# Reshaping a minibinder on a DUF2442 domain

The surface this binder covers runs from an exposed strand edge, across a stretch of hydrophobic side chains, to a short acidic helix. It belongs to a DUF2442 domain-containing protein from Methylobacter sp. All structures and binding changes here are computed, and none has been measured in the lab.

Target sequence: MVVSSEDSSLELWFNTEDHRLFDARPYLNRGVFTRLQDVSLFKQAFVALDTVFWPGDLDIAPETLYDCSVLLTD

Starting binder, 89 residues: SNNTLAFIIGIDKNSKRWKRYEKIKKVLEEAEEKGGEALADLFGYLLFSRNPEKLIDALIELAEKDPKYKFLYDAAEEIEKILEEFEKQ

Modelled complex:
């Protein structure tokens, strides 16, 4: 598990063996996702239903996480 | 403090969910070509949710408020049909 203090990002390992970074910052001012500007809430992310959820029934679709993330290389 | 979190996520590009996502994405891409840059941020936001009803509602709302977006009624209808198709499978 890797956590960075410079952004609101999710580091994801997919079952396809892809290692990807999803940057949430461009979307934190939009609708229900404004709640994630609170870093304390953002850090409470957890996996459910094969994707990432936050308390209060907030989620990002796994297809979006894959399609909108950037491939990381080791 | 650290803001990057790490998770293991399952994805299946042969699944019904992925095929539904691809069809909805195509509808939105075609609508974005007609609506231009003004719609780009909206569509990026609307792809975040697992609940496509929010997307349909937003498209209808835009179509009702501004005549230049009336074509979004067609996009909303197409997305409804996609959801119905995948409920039958």
């Amino acid at each position: 598990m890797v956590v960075s203090s410079e952004d609101s990002s999710l580091e994801l390992w997919f079952n396809t063996e892809d290692h990807r970074l999803f940057d949430a910052r461009p979307y934190l001012n939009r609708g229900v996702f404004t709640r994630l500007q609170d870093v304390s809430l953002f850090k409470q992310a957890f996996v459910a239903l094969d994707t990432v959820f936050w308390p209060g029934d907030l989620d990002i679709a796994p297809e979006t996480l894959y399609d909108c993330s950037v491939l990381l290389t080791d | 403090s650290n803001n990057t979190l790490a998770f293991i996520i399952g994805i299946d590009k042969n699944s019904k969910r992925w095929k539904r996502y691809e069809k909805i994405k195509k509808v939105l891409e075609e609508a974005e070509e007609k609506g231009g840059e003004a719609l780009a941020d909206l569509f990026g936001y609307l792809l975040f949710s697992r609940n496509p009803e929010k997307l349909i509602d937003a498209l209808i709302e835009l179509a009702e408020k501004d005549p230049k977006y009336k074509f979004l009624y067609d996009a909303a209808e197409e997305i409804e049909k996609i959801l119905e198709e995948f409920e039958k499978q």

The binder pairs its first strand with the target's strand at Glu11 and Trp13. Its first helix faces target Glu63 and Asp67, and the loop after its second helix lies along target Asp59 and Ala61. Each candidate carries swaps in the binder and is compared with the baseline, the best design so far.

## The loops and the first helix

The first candidate combines N3Q and R50K. Binder Asn3 makes a backbone hydrogen bond to target Ser4, while binder Arg50 forms a salt bridge with target Asp59 and rests against Ala61 and Pro62. Predicted recognition of the target is intact, and the baseline stays. The placement is too uncertain to read new contacts, but both swaps are conservative, keeping an amide and a positive charge.

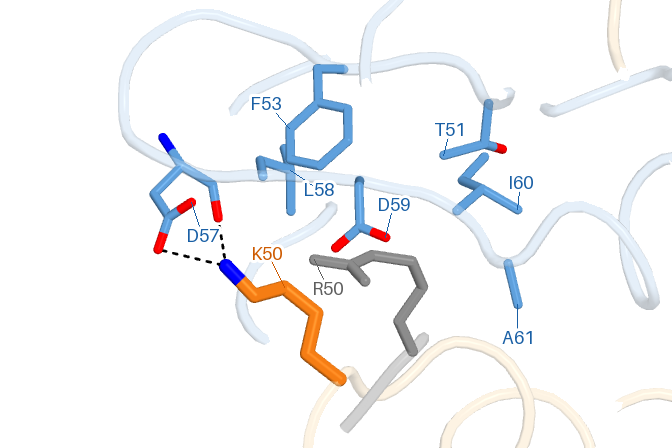
R50K near target Asp59 and Ala61, with the old side chain gray, the new one orange and target residues blue. These views use one predicted model apiece and draw its polar contacts as dashes; the description keeps to bonds found in a majority of the models.

Next come I11S and R17I. Binder Ile11 nestles among target Phe14, Pro62, Glu63 and Tyr66, and binder Arg17 forms a salt bridge with that same Glu63. The pair is a predicted setback for binding. No reliable pose emerges, but serine offers little hydrophobic surface and isoleucine has no charge, so either loss could be responsible.

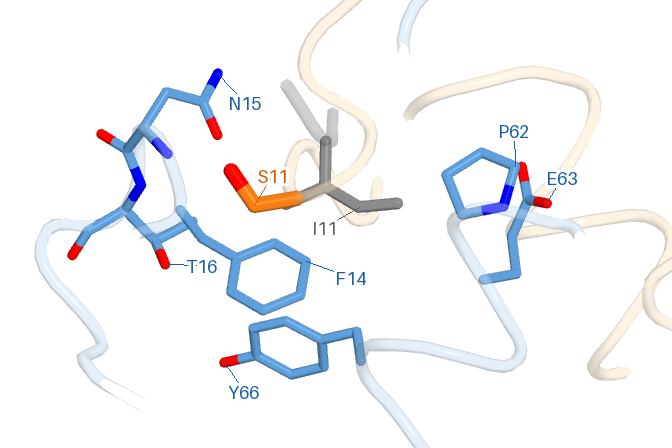
I11S near target Phe14, Pro62 and Tyr66, with the variant laid onto the earlier design's pose.

Another candidate pairs I9T with L47M. Binder Ile9 lies against target Phe14 and Thr51, its backbone bonded to Trp13 and Asn15, and binder Leu47 makes a backbone hydrogen bond to target Thr64. When you put these swaps in, predicted affinity holds, and neither is kept. The binder shifts so that its Thr9 hydrogen-bonds to target Asp50 and its Met47 meets target Phe22, Tyr27 and Phe33. Binder Phe7 leaves target Phe46 and Val47, so gains and losses may cancel.

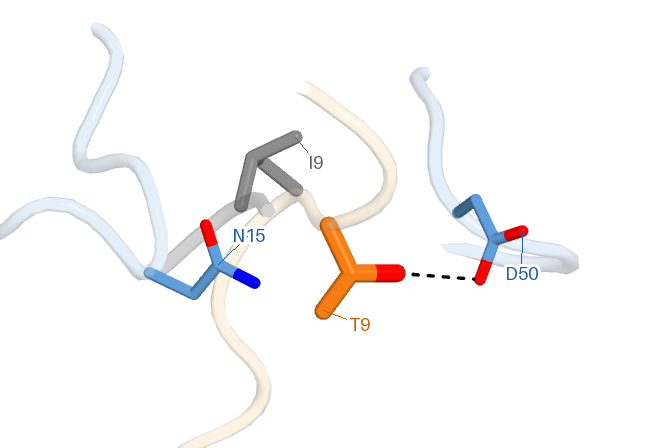
I9T near target Asn15 and Asp50, with the old binder laid onto the new pose.

S1Y and R17K alter binder Ser1, which has no steady contact, and binder Arg17, the partner of target Glu63. What they produce is essentially unaltered binding in the prediction, so the baseline stands. The pose is uncertain, though lysine could plausibly supply the charge that arginine did.

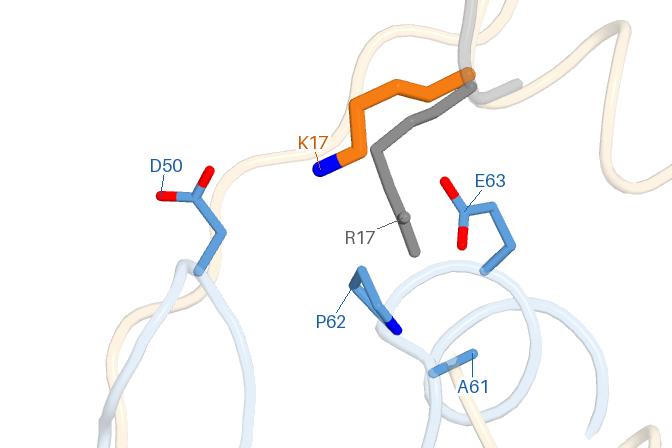
R17K near target Pro62 and Glu63.

Y21F now accompanies R50K. Binder Tyr21 lies on target Glu63 and Asp67 and hydrogen-bonds to the latter, while binder Arg50 pairs with target Asp59. The swaps leave the binder no more or less sticky in the model and are set aside. Binder Phe21 loses the hydrogen bond but touches target Glu63, Thr64 and Asp67. Binder Lys50 stays against target Asp59 and Pro62 without a salt bridge. Neither lost interaction appears essential here.

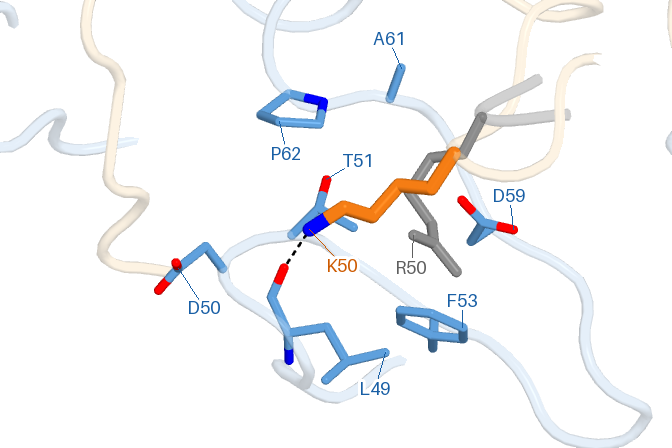
R50K among target Leu49, Asp59 and Pro62.

R17L and R50M replace the binder arginines that pair with target Glu63 and Asp59. The predicted outcome for binding is a decline. With no dependable pose, the reason is an inference: unlike the lysines tried at these positions, both replacements remove positive charge opposite an acidic surface.

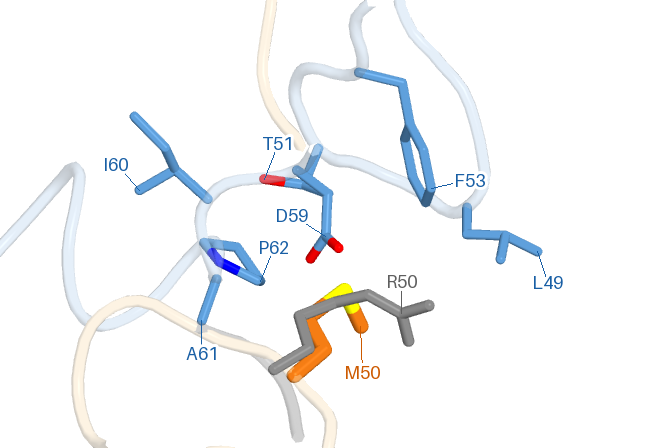
R50M near target Asp59, Ala61 and Pro62.

I11T and R50E change the binder isoleucine beside target Phe14 and Tyr66, and the arginine beside target Asp59. In this variant, predicted recognition is poorer. Its placement is unresolved. Threonine is smaller and more polar than isoleucine, and glutamate would face a like charge, so both are plausible causes.

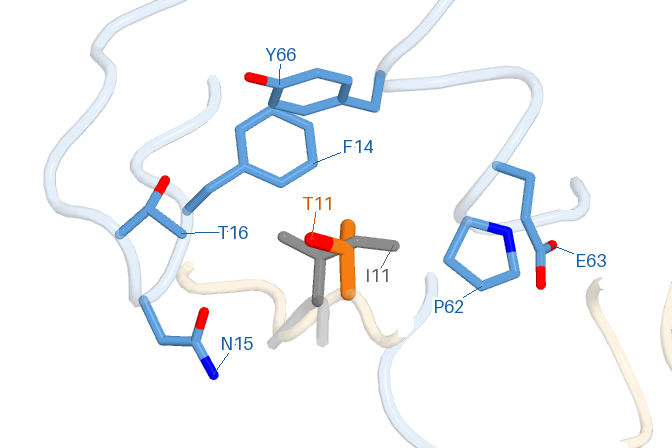
I11T near target Phe14, Pro62 and Tyr66.

The next swaps are Y21E and K54R. Binder Tyr21 hydrogen-bonds to target Asp67, whereas binder Lys54 has no steady partner. Together they are a setback for modelled binding. New contacts cannot be read with confidence, but a glutamate near target Glu63 and Asp67 would probably be repelled. The starting design remains the baseline.

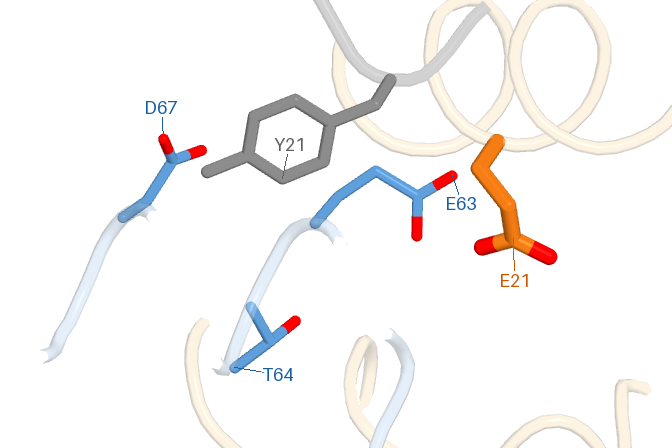
Y21E near target Glu63, Thr64 and Asp67.

## The strand edge and the acidic helix

I9M and L47P revisit binder Ile9, which rests on target Phe14 and Thr51, and binder Leu47, whose backbone bonds to target Thr64. When you put them in, predicted affinity rises sharply, and this candidate becomes the baseline.

The pose shifts. Binder Met9 touches target Asp50 and Pro62 and makes a backbone bond to Asp50, while binder Ile8 takes up the pairing with target Trp13. Binder Pro47 only grazes target Thr64, and binder Asp41 loses its salt bridge to target Arg30. Flexible methionine may fit the strand better, or proline may stiffen the loop. The contacts do not settle it, since I9T with L47M also moved the binder without a gain.

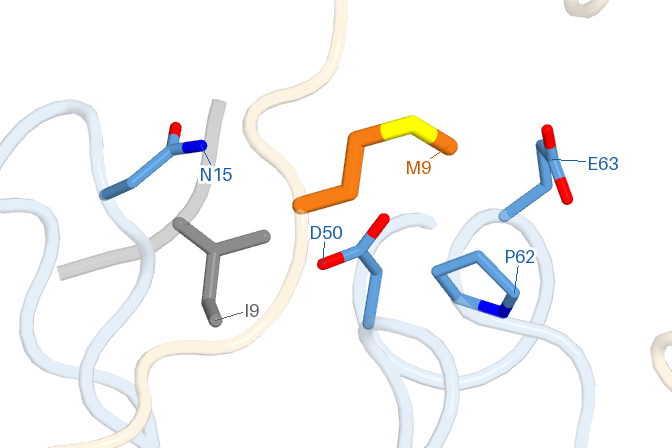
I9M near target Asp50 and Pro62, with the old binder laid onto the new pose.

On this baseline come G10K and Y21H. Binder Gly10 makes a backbone bond to target Asn15, and binder Tyr21 lies along target Glu63, Thr64 and Asp67, hydrogen-bonding to Asp67. What they produce is much tighter predicted binding, and both join I9M and L47P in the new baseline.

Binder Lys10 lies against target Asn15 and Asp50, and the smaller His21 keeps the bond to target Asp67. The pose moves again: binder Leu5 pairs with target Glu11, and binder Met9 settles among target Leu12, Phe14, Val52 and Pro62. Replacing glycine may steady the strand's end while adding favorable charge, though neither swap can take sole credit.

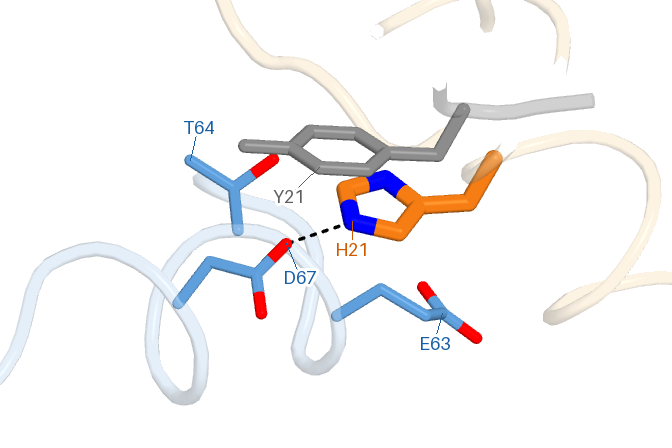
Y21H beside target Glu63, Thr64 and Asp67.

## The second helix and its loop

D41E and F43V alter binder Asp41 and Phe43, neither of which steadily touches the target in this baseline. They render the binder less sticky in the prediction. The replacements make no steady contact either, so the interface does not explain the loss. Valine's weaker liking for helices is one possibility.

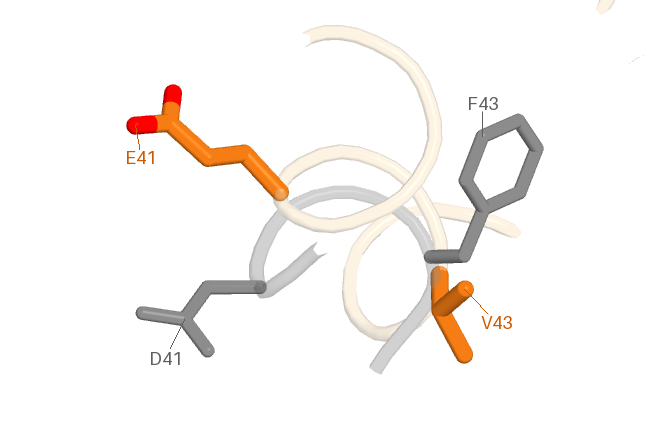
D41E and F43V, with no target residue close enough to draw.

Y45N is tried with R50K. Binder Tyr45 leans on target Arg30. Binder Arg50 now lies against target Leu49, Thr51 and Ala61, hydrogen-bonding to Thr51 and the backbone of Leu49. The predicted outcome is a steep decline. Binder Asn45 loses touch with the target, and Lys50 keeps only contact with target Thr51 and a backbone bond to Asp59. Lysine was tolerated earlier, so either the tyrosine matters or this pose relies more on arginine's broad hydrogen-bonding tip.

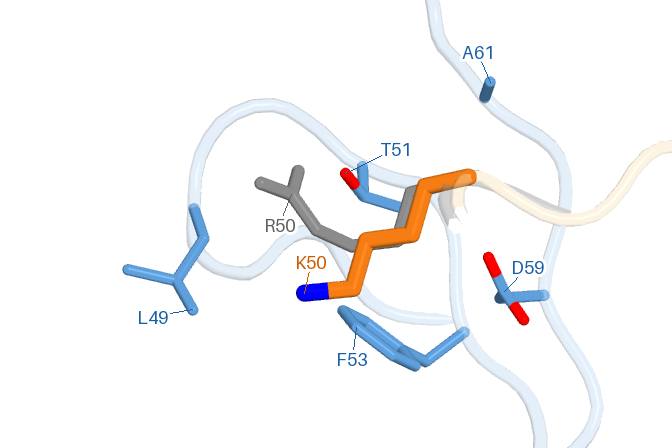
R50K among target Leu49, Thr51 and Asp59.

L42W and F48H change binder Leu42, which has no steady target contact, and binder Phe48, which rests on target Tyr27 and Thr64 with its backbone bonded to Ala61. In this variant, predicted recognition is far poorer. Binder His48 keeps the backbone bond but loses the packing, suggesting that a polar ring suits this spot badly. Binder Trp42 makes no steady contact, though its bulk could disturb the binder's fold.

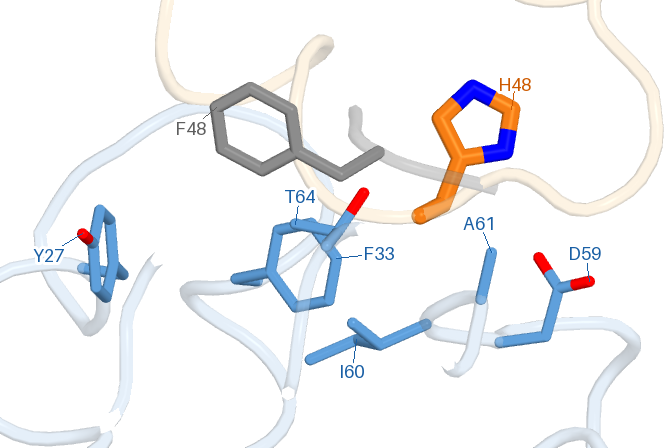
F48H near target Tyr27, Ala61 and Thr64.

## The strand and the flanking contacts

The next candidate carries L5I and K54E. Binder Leu5 touches target Leu10 and Lys43 and pairs with Glu11, while binder Lys54 now forms salt bridges with target Asp57 and Asp59. These swaps are a major predicted setback. Binder Ile5 keeps leucine's contacts and adds target Ser9 and Phe42. Binder Glu54 loses its partners, and the neighboring Phe48 loses its backbone bond to target Ala61. Charge reversal is the likelier cause, although it is not tested alone.

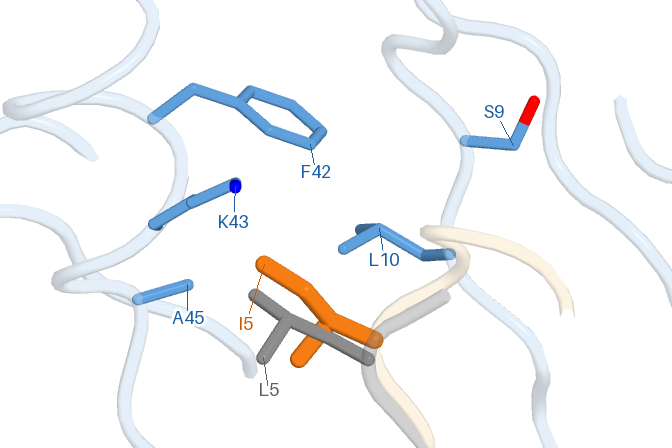
L5I among target Ser9, Leu10, Phe42 and Lys43.

L5N and F48L replace binder Leu5, on target Leu10 and Lys43, and binder Phe48, on target Tyr27 and Thr64. When you put them in, predicted affinity falls steeply. The binder slides, its Asn5 meeting target Val47 and its Leu48 meeting target Phe33, and both lose their backbone pairing. Binder Phe7 also parts from target Leu10 and Glu11. Weakening hydrophobic anchors in separate regions probably loosens the whole arrangement.

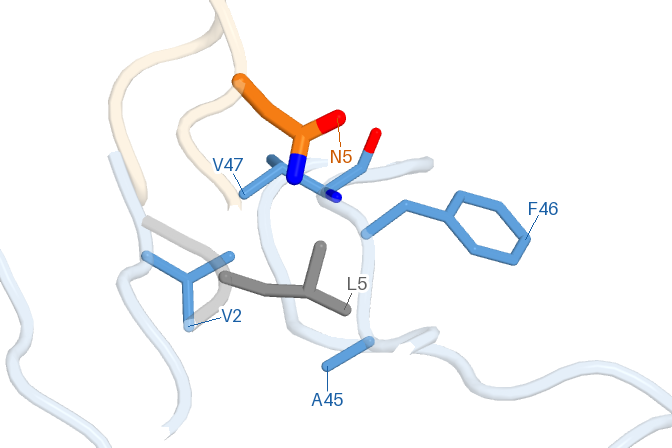
L5N near target Phe46 and Val47, with the old binder laid onto the new pose.

H21Y restores the original tyrosine at the binder position bonded to target Asp67, and R50H replaces the arginine bonded to target Leu49 and Thr51. What they produce is much weaker predicted binding. Binder Tyr21 still bonds to target Asp67. Binder His50 touches target Thr51, Phe53 and Asp59 and bonds to Asp59, but loses the bonds to Leu49 and Thr51. Its shorter reach may be costly, or the reversal at position 21 may undo part of the earlier gain.

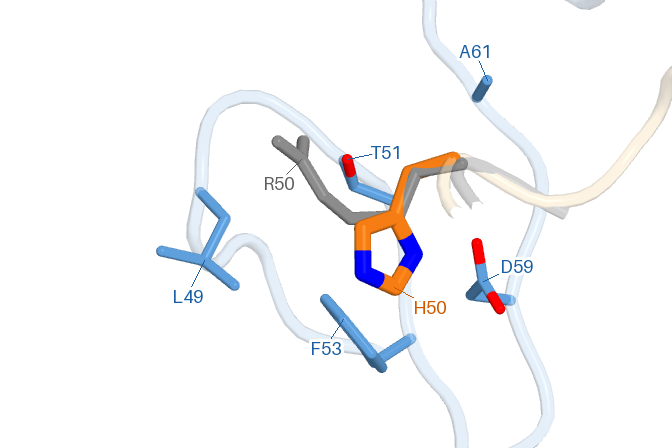
R50H among target Thr51, Phe53 and Asp59.

K10V and F48T alter binder Lys10, beside target Asn15 and Asp50, and binder Phe48, on target Tyr27 and Thr64. They render the binder less sticky in the model. Binder Val10 keeps the same neighbors without the charge. Binder Thr48 holds on to target Ala61 and Thr64 but no longer reaches Tyr27. Every replacement tried at position 48 loses that contact, which suggests it matters, though each comes with another swap.

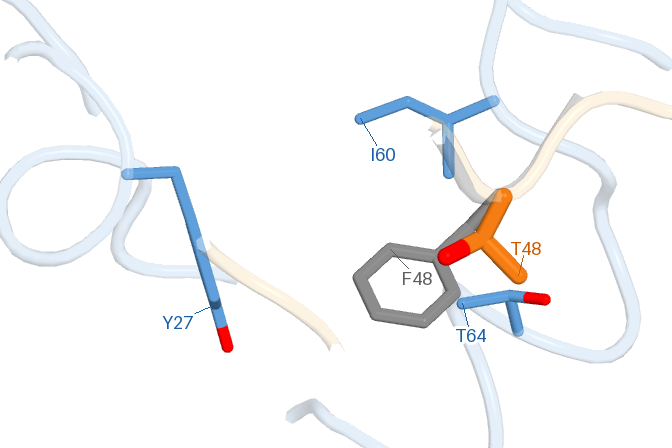
F48T near target Tyr27, Ile60 and Thr64.

## The whole interface

The best design carries I9M, G10K, Y21H and L47P. It is predicted to bind far better than the start, with a confidently modelled interface.

Final binder: SNNTLAFIMKIDKNSKRWKRHEKIKKVLEEAEEKGGEALADLFGYLPFSRNPEKLIDALIELAEKDPKYKFLYDAAEEIEKILEEFEKQ

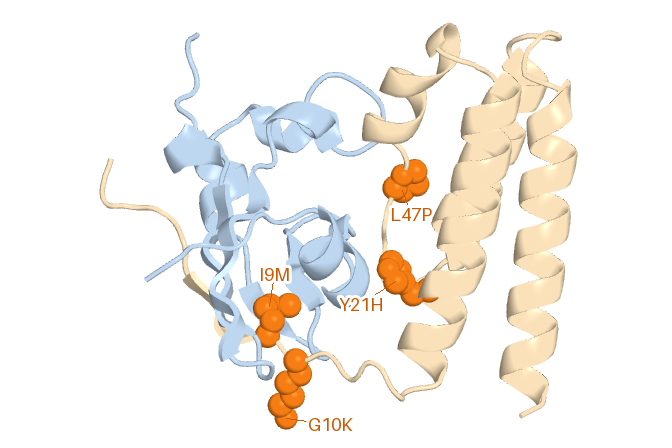
The final complex, with the target pale blue, the binder pale orange and side chains that differ from the start as orange spheres.

Because the swaps came in pairs, the preferences at single positions are inferences. The predictions favor a binder strand paired with target Glu11, Trp13 and Asn15, with hydrophobic side chains at binder positions 5, 7, 9 and 11. Methionine at 9 is favored together with proline at 47. In that same loop, binder Phe48 supplies a nonpolar ring for target Tyr27, while nearby binder Tyr45 covers target Arg30.

Around this core, the predictions favor positive or hydrogen-donating side chains. Binder Lys10 sits by target Asp50, binder Arg17 by target Glu63, binder His21 and Lys25 by target Asp67, and binder Lys54 by target Asp57 and Asp59. Binder Arg50 adds long-reaching hydrogen bonds to target Leu49 and Thr51.

They disfavor acidic residues at binder positions 21, 50 and 54, loss of charge at 17, and smaller or more polar residues at 5, 11, 45 and 48. They also counsel care with binder positions 41 to 43, where swaps accompany weaker predicted binding without steadily touching the target.